Mutational analysis of a minibinder designed against a flavin reductase

The target was a flavin reductase from Eubacteriales, possibly a single domain of the full protein, with this sequence: MNRFSPLPATAWNPVFDRIGKDWMLISASDGARENVMTASWGGIGVVWNRPVAVCLIRPERFTFPLAEAASRLALSFLPSSRRDALTFCGRESGRDHPDKFAAAGLTVLHDGGVPYPAEAETVLLCRKLYASDLCAERFLDPEIPRTCYRTGGLHRVYVCEIEKVLKKG

The binder was a three-helix minibinder of 79 residues, which began as: MSPRERRAALDQLFDRGNALYNELMEFMDETGIGTPRDYGIANELVQDYFDAAEASSLEELAHIVQEIEEKLEEVRRRA

Co-folded model of the target and the binder:
């Protein structure tokens, strides 16, 4: 008799829906400019005895040079009533919106120069620990580069320590 | 195609892709038919259409919108 029951992978922890269904905002500043983008990929975990967030950013995104220049960045989770802001930030480029927070209907706040939206329910303030580029030849499942990277655009992966969590009470 | 016409076409494709994505996610959630791989493919497709929209690529955005529609049809056929 089998005492184990199968459970869908995304059901055992809310983080899968929080990132993959609810999405998050990634925001960064290089000291002169700031921007915000929507991400539906990422991770939360423990690495090097630290709580970490894993962020993936394509080099083609307007946020990429800002995230590269910054030592810290923010991951923000909005209430469902602000889904339009997430759609806007995913669709629109900071190239076309010098104040993308305002264009998305968001109020920007700062923590030590790191921008984040006041409308978030939760903000993870993070410091980059490690960065690496995904390499096409290192995928052990060849389906991934065929479907996710058909035209290139391999992500830069940042592993970041979560230094502070801001939560609306 | 004028810049105004191109922007309108991009907006229409994005709105269609967004509607199809939401329908796919709602269908899988309501029926329980979605596998982890189905949700993974849906998440990949939403990332791809965001990237195509930011790059203002009509051809890539149209391709991805078609892929979302095909995925929705495939999942519905299994129900």
């Amino acid at each position: 008799m089998n005492r184990f029951s199968p459970l869908p992978a995304t059901a055992w922890n809310p983080v899968f829906d929080r990132i993959g269904k609810d999405w998050m905002l990634i925001s960064a500043s290089d000291g002169a400019r700031e921007n915000v983008m929507t991400a539906s990929w990422g991770g939360i975990g423990v690495v090097w005895n630290r709580p970490v967030a894993v962020c993936l950013i394509r080099p083609e995104r307007f946020t990429f040079p800002l995230a590269e220049a910054a030592s810290r960045l923010a991951l923000s989770f909005l209430p469902s009533s602000r889904r339009d802001a997430l759609t806007f930030c995913g669709r629109e480029s900071g190239r076309d919106h010098p104040d993308k927070f305002a264009a998305a209907g968001l109020t920007v706040l700062h923590d030590g120069g790191v921008p984040y939206p006041a409308e978030a329910e939760t903000v993870l303030l993070c410091r980059k620990l490690y960065a690496s580029d995904l390499c096409a030849e290192r995928f052990l499942d060849p389906e991934i580069p065929r479907t996710c990277y058909r035209t290139g655009g391999l992500h830069r992966v940042y592993v970041c320590e979560i230094e502070k969590v801001l939560k609306k009470g | 195609m004028s810049p105004r016409e191109r922007r309108a076409a991009l907006d229409q494709l994005f709105d269609r892709g967004n509607a199809l994505y939401n329908e796919l996610m709602e269908f899988m959630d309501e029926t329980g038919i979605g596998t982890p791989r189905d949700y993974g493919i849906a998440n990949e497709l939403v990332q791809d259409y965001f990237d195509a929209a930011e790059a203002s690529s009509l051809e890539e955005l149209a391709h991805i919108v078609q892929e979302i529609e095909e995925k929705l049809e495939e999942v519905r056929r299994r129900a």

The site on the target included two tryptophans, W23 and W41, the polar residues S40, T87 and T147, and many basic side chains, among them K21, R58, R61, R91 and R150. All structures and binding outcomes described here were predicted by computation, and none was measured in an experiment. Each variant was made from the best design up to that point, called the template, and compared with it.

The first variant carried F14->Y in helix 1 of the binder, where the phenylalanine lay against target T87 and R91. Predicted binding was weaker, and the starting design remained the template. The variant could not be placed on the target with confidence, so its contacts were unknown. One possibility was that the added hydroxyl fitted poorly against the nonpolar parts of those target side chains.

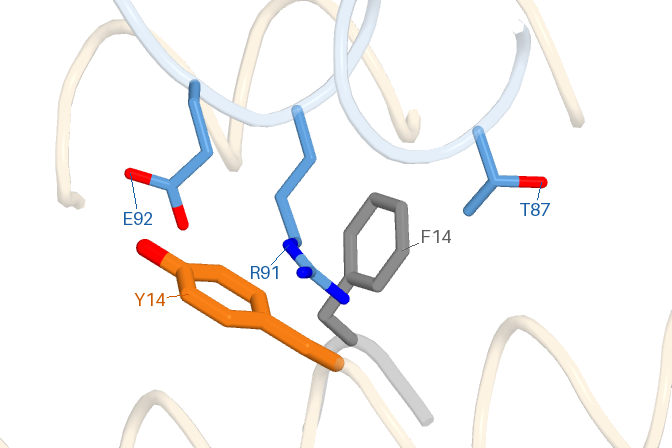
Binder mutation F14->Y beside target T87, R91 and E92, with the old side chain in gray, the new one in orange and target residues in blue. Here and below, any dashes link polar atoms that lie close in one sampled model; the text counts only contacts that most of the models share.

R37->I and E54->D were made together in helix 2. Binder R37 had only grazed target E143, whereas E54 formed a salt bridge with target R61, rested against S93 and made hydrogen bonds to R95 and the F62 backbone. The pair was expected to hurt binding greatly and was dropped. No reliable model of the complex emerged, and the loss could not be assigned to either mutation.

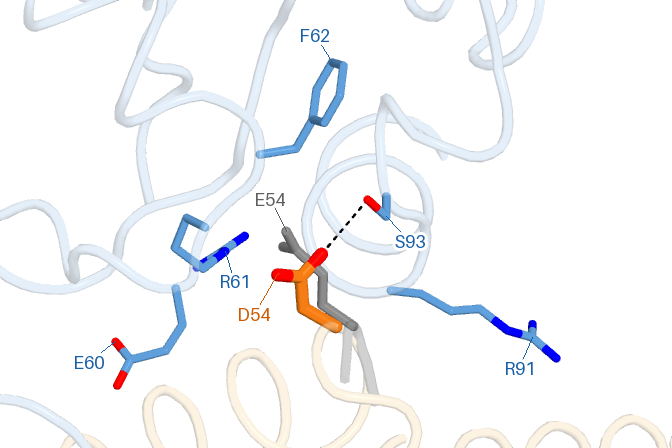
E54->D with target E60, R61, F62, R91 and S93.

Two acidic residues of helix 2 were replaced in the variant with E44->R and D48->N. E44 had contacted target W41, T147 and C148, hydrogen bonding to the latter two, and D48 had formed a salt bridge with target R58. Predicted binding was stronger, and this variant became the template. R44 covered the same three residues without the hydrogen bonds, while N48 held R58 through a neutral hydrogen bond. Binder Q47 also gained a bond to the target S40 backbone, and binder H63 met target R150. Less negative charge near target E143 may have helped, although the contributions of the two mutations were not separated.

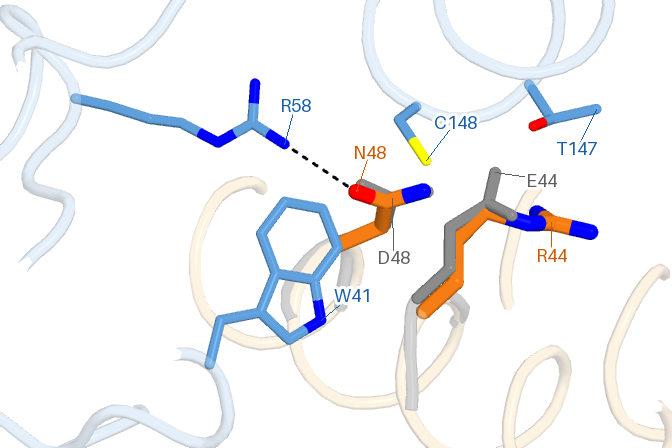
E44->R and D48->N with target W41, R58, T147 and C148.

The next variant combined Y39->W and D51->Q, also in helix 2. Y39 had leaned on target K21, and D51 had formed salt bridges with both R58 and R61 of the target. The combination weakened predicted binding and was not kept. W39 still met K21, but Q51 exchanged the salt bridges for hydrogen bonds to target R58 and E60. The recently gained contacts of binder Q47 and H63 disappeared, as did a salt bridge from binder D11 to target R91. Removing a negative charge from between two arginines was a plausible cause, though the bulkier tryptophan could have contributed.

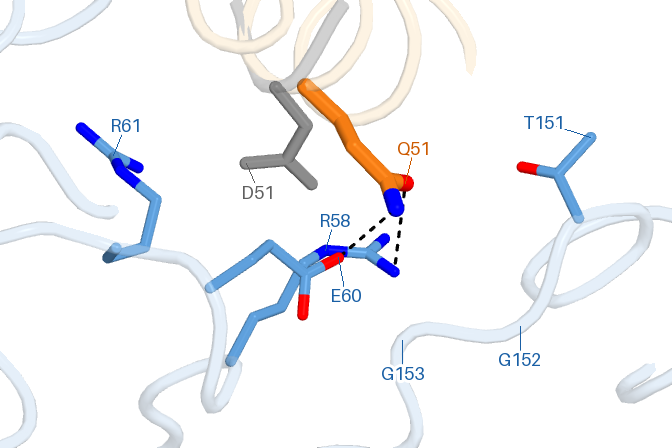
D51->Q with nearby target residues, including R58, E60 and R61.

R37->I was then tested alone, on a template in which the arginine formed a salt bridge with target E143. Predicted binding was essentially unchanged, so R37 stayed. The isoleucine made no lasting contact with the target, which suggested that the salt bridge added little, as is common for ion pairs exposed to water.

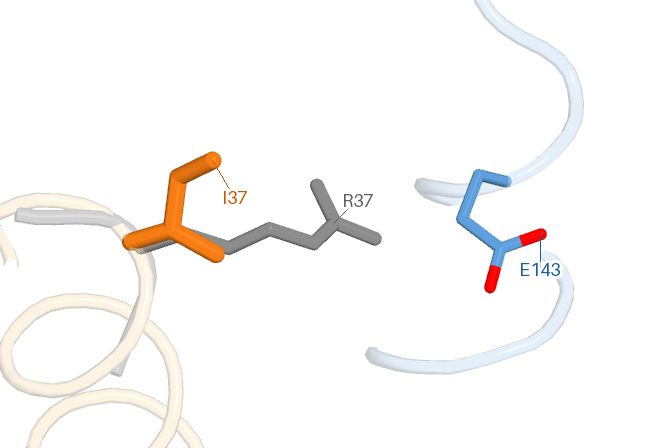
R37->I with target E143.

R44->F placed an aromatic ring where the binder's arginine lay across target W41, T147 and C148. This was expected to hurt binding, and the template was retained. The phenylalanine touched the same three residues, so the contacts did not explain the difference. The position may have suited a flexible side chain with a charged tip better than a rigid, nonpolar ring.

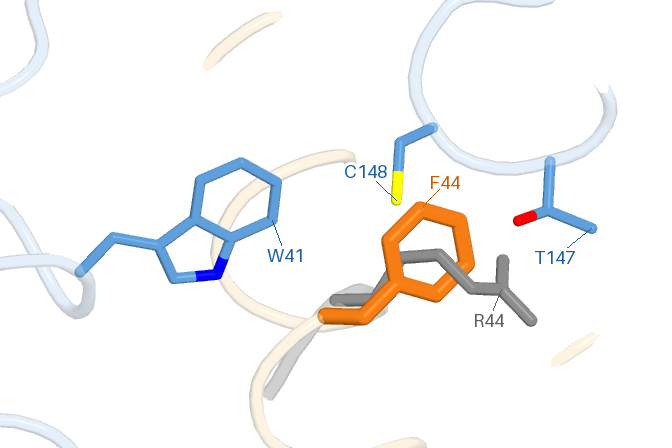
R44->F with target W41, T147 and C148.

In helix 3, E60->P replaced a binder glutamate that formed a salt bridge with target R150. The prediction hardly moved, and the mutation was not carried forward. Proline had no stable target contact, while binder E54 gained a backbone hydrogen bond to target R91. The salt bridge appeared dispensable, and proline may have been tolerated because it lay near the start of the helix, where it disturbs the backbone least.

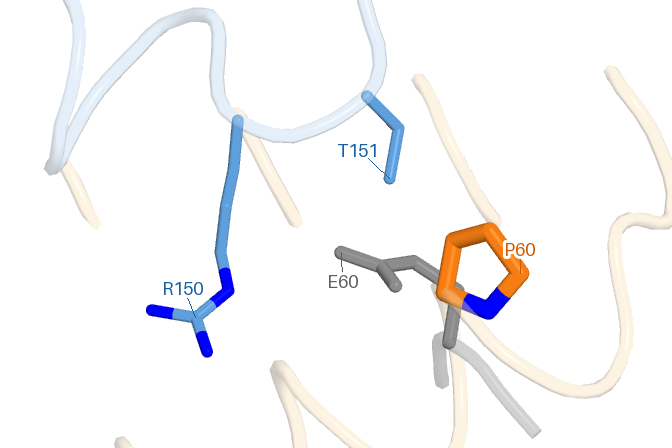
Binder E60->P with target R150 and T151.

N18->I altered a helix 1 asparagine that only brushed target T87. The variant had stronger predicted binding and took over as the template. I18 settled against T87, which binder F14 no longer touched. Binder E54 gained hydrogen bonds to target S93 and the R91 backbone, while the salt bridge between binder D11 and R91 was lost. A branched hydrocarbon probably matched the threonine's methyl group better than a polar amide had.

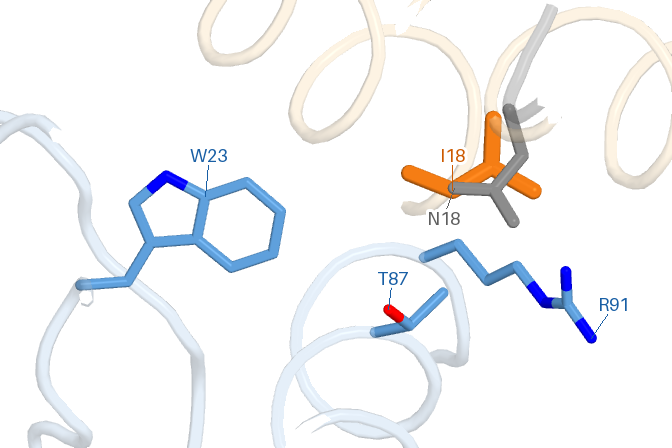
N18->I with target W23, T87 and R91.

V46->I and A53->W enlarged two helix 2 residues, which sat against target W23 and R91, respectively. Predicted binding was far weaker, and both were discarded. I46 still touched W23, and W53 lay against R91 and hydrogen bonded to its backbone. However, binder I18 and F50 lost contact with target T87, and E54 lost its backbone bond to R91, even as D11 and F14 recovered their earlier contacts. A tryptophan in the space of an alanine may have shifted the binder, but an effect of I46 could not be excluded.

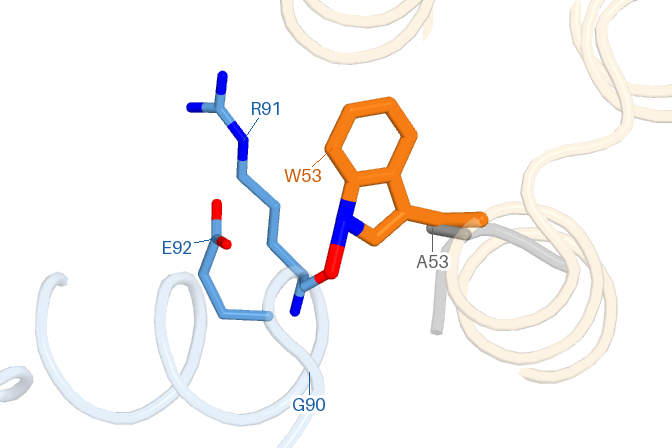
A53->W with target G90, R91 and E92.

Another variant paired A8->R with E54->D. A8, in helix 1, had no regular partner on the target, whereas E54 engaged target R61, F62, R91, S93 and R95. Binding was predicted to be about the same, and the template stood. R8 made no steady contact, and the shorter D54 preserved the R61 salt bridge and most of the hydrogen bonds. Among other shifts, binder A55 reached target E60 and binder D29 lost its salt bridge to target K21. Both E54->D and R37->I had now been tolerated in separate variants, so their earlier large loss may have depended on their combination or on the starting template.

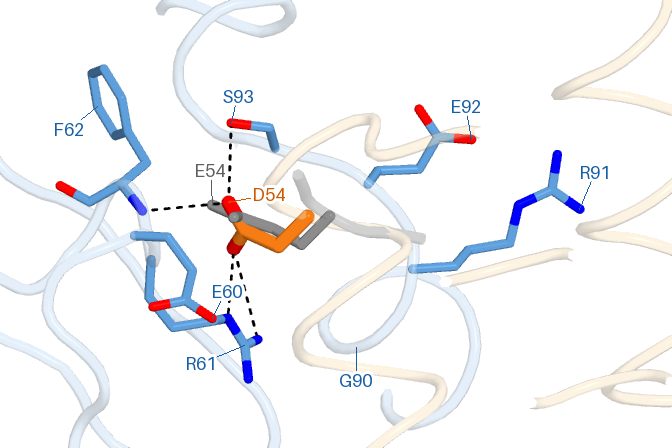
E54->D with target E60 to F62 and G90 to S93.

M25->E and E54->T changed a helix 1 methionine that rested on target K21, along with the glutamate paired with target R61. Together they were expected to hurt binding, and neither was adopted. E25 formed a salt bridge with target R83, while T54 hydrogen bonded to R61 but lacked the charge pairing and the bonds to F62 and S93. Binder Y39 and N48 lost their contacts with target K21 and R58, although N43 gained hydrogen bonds. Set beside the aspartate variant just described, this suggested a role for a carboxylate at position 54, with the effect of E25 unresolved.

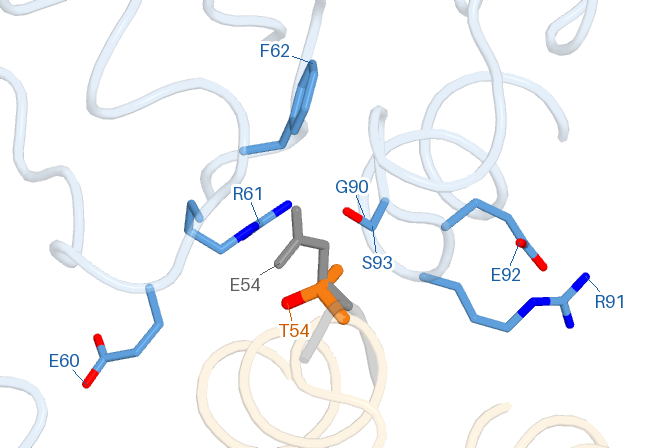
E54->T with surrounding target residues, including R61, F62, R91 and S93.

R7->A and D29->L lay toward opposite ends of helix 1. In the template, R7 had no persistent target contact, and D29 formed a salt bridge with target K21. The result was weaker predicted binding, which left the template in place. Neither new side chain engaged the target. The missing salt bridge was a possible cause, but it had also vanished without penalty in the variant carrying A8->R and E54->D, so the contacts gave no complete explanation.

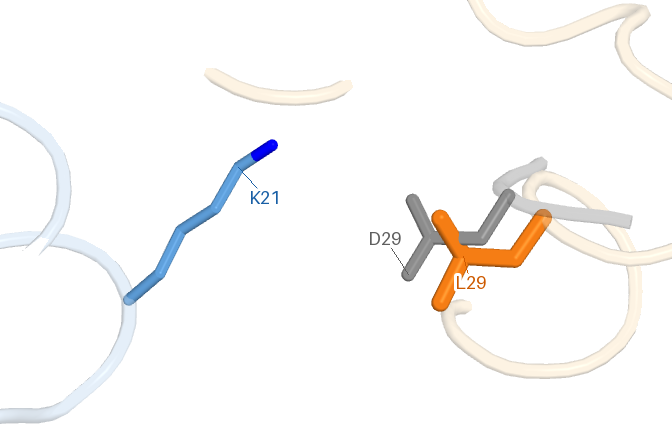
D29->L with target K21.

Y49->I and D51->N were introduced in helix 2, where Y49 made marginal contact with target R91 and D51 bridged target R58 and R61. Predicted binding fell sharply, and the variant was set aside. I49 did not engage the target, and N51 hydrogen bonded to R58 but formed neither salt bridge. Binder N43, N48 and F50 also lost contacts with target S40, R58 and T87, respectively. Both variants that neutralized D51 had thus fared worse, pointing to a need for its charge, although each carried a second mutation.

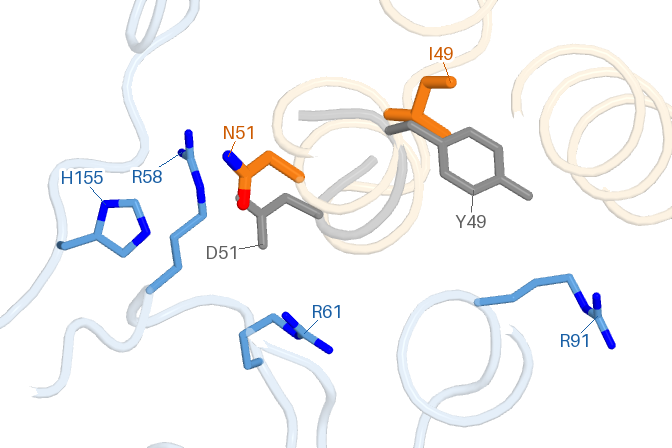
D51->N and Y49->I with target R58, R61, R91 and H155.

At the start of helix 2, P36->E replaced a proline that touched target P8. The mutation was expected to help binding and entered the template. E36 kept the P8 contact, and no new interaction in this model accounted for the gain. Its carboxylate may have been favored near target A9 and T10, since backbone amides at the beginning of a helix often attract acidic side chains.

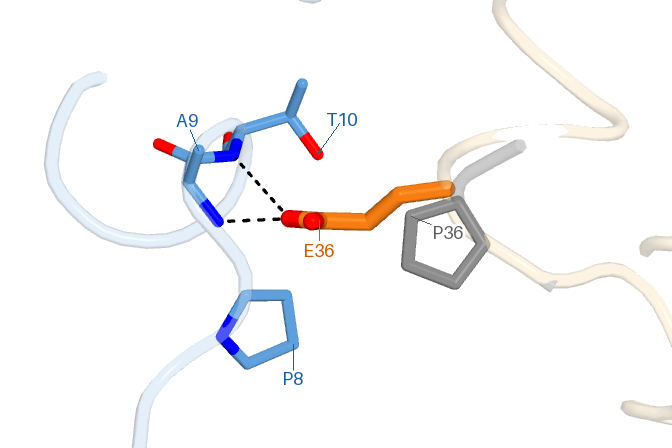
P36->E with target P8, A9 and T10.

F14->I in helix 1 was combined with S57->H in the loop after helix 2. F14 at this stage lay against target R91, and S57 had no consistent target contact. Predicted binding was stronger, and both mutations were carried forward. I14 remained against R91, and H57 only skimmed target T151. Binder D51 drew against target R61, while M25 left target K21 and E54 lost its hydrogen bond to target S93. A smaller nonpolar side chain may have fitted better along the hydrocarbon stem of R91, but neither mutation could be credited alone.

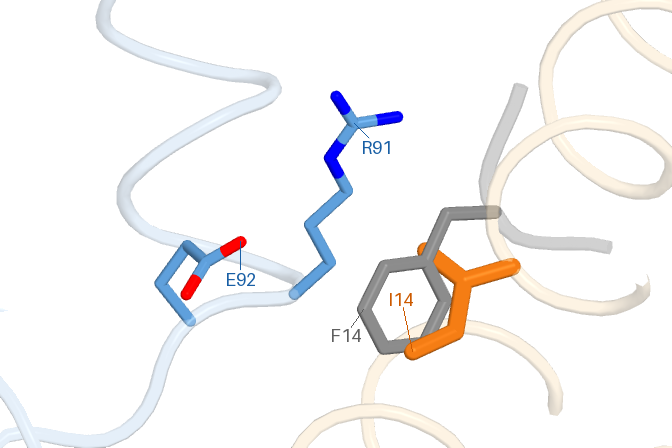
F14->I with target R91 and E92.

F50->L reduced the size of a helix 2 residue that spanned target W23, T87, G90 and R91. This single change made predicted binding much weaker, and F50 was retained. Leucine reached W23, G90 and R91 but not T87, and binder D51 sat less closely against target R61, although E54 gained contact with R91. The broad, flat ring probably covered the surface between the tryptophan and the glycine more fully than leucine could.

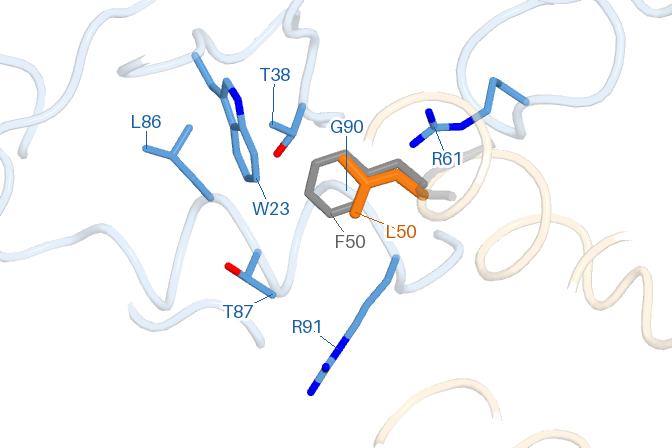
F50->L with surrounding target residues, including W23, T87, G90 and R91.

E70->D shortened a helix 3 side chain that had no steady contact with the target. It had no appreciable effect on predicted binding and was not kept. D70 likewise stayed clear of the target, and the only contact gained was between binder E54 and target R91. This was consistent with a conservative change outside the interface.

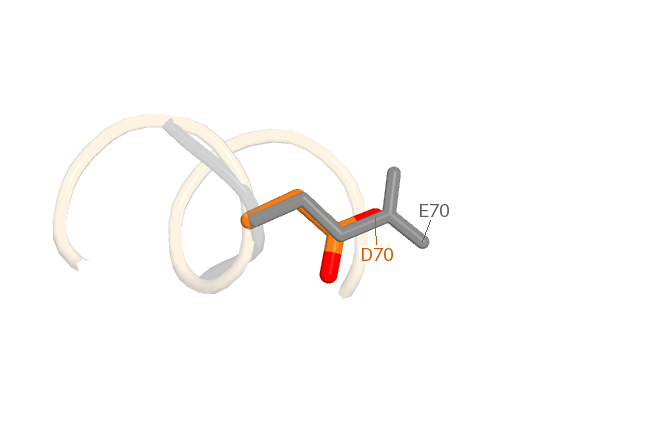
E70->D on the binder, with no target residue near enough to be drawn.

The best design overall carried F14->I, N18->I, P36->E, E44->R, D48->N and S57->H. Its predicted binding was far stronger than that of the starting design, and its interface was modelled with confidence. Its sequence was: MSPRERRAALDQLIDRGIALYNELMEFMDETGIGTERDYGIANRLVQNYFDAAEASHLEELAHIVQEIEEKLEEVRRRA

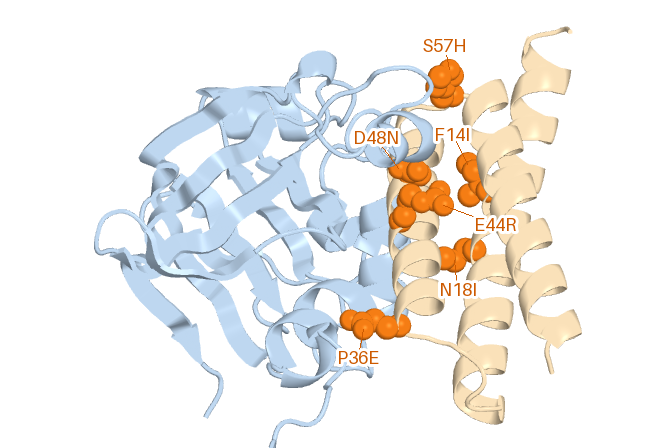
The whole final complex, with the target in pale blue, the binder in pale orange and side chains that differ from the start as orange spheres.

Taken together, the predictions favored a binder whose second helix presented a nonpolar patch beside an acidic one. The nonpolar patch centered on an aromatic F50 against target W23, T87, G90 and R91, with binder V46 and Y21 also on W23 and a small A53 beside R91. From helix 1, the aliphatic I18 and I14 covered T87 and R91. The acidic patch consisted of D51, between target R58 and R61, and E54, which paired with R61 and bonded to the F62 backbone. Binder N43 and Q47 hydrogen bonded to target S40 but, like Y21, were never varied.

Around this core, the predictions favored arginine at binder position 44 together with asparagine at 48, so negative charge was not preferred everywhere on this basic site. They also favored glutamate at 36, which in the final model hydrogen bonded to the backbone of target A9 and T10. The salt bridges from binder positions 37 and 60 appeared to matter little. The clearest changes to avoid were leucine at 50, tyrosine at 14 and phenylalanine at 44. On the less direct evidence of paired mutations, the predictions also argued against a bulky residue at 53 and against removing the negative charge at 51 or 54.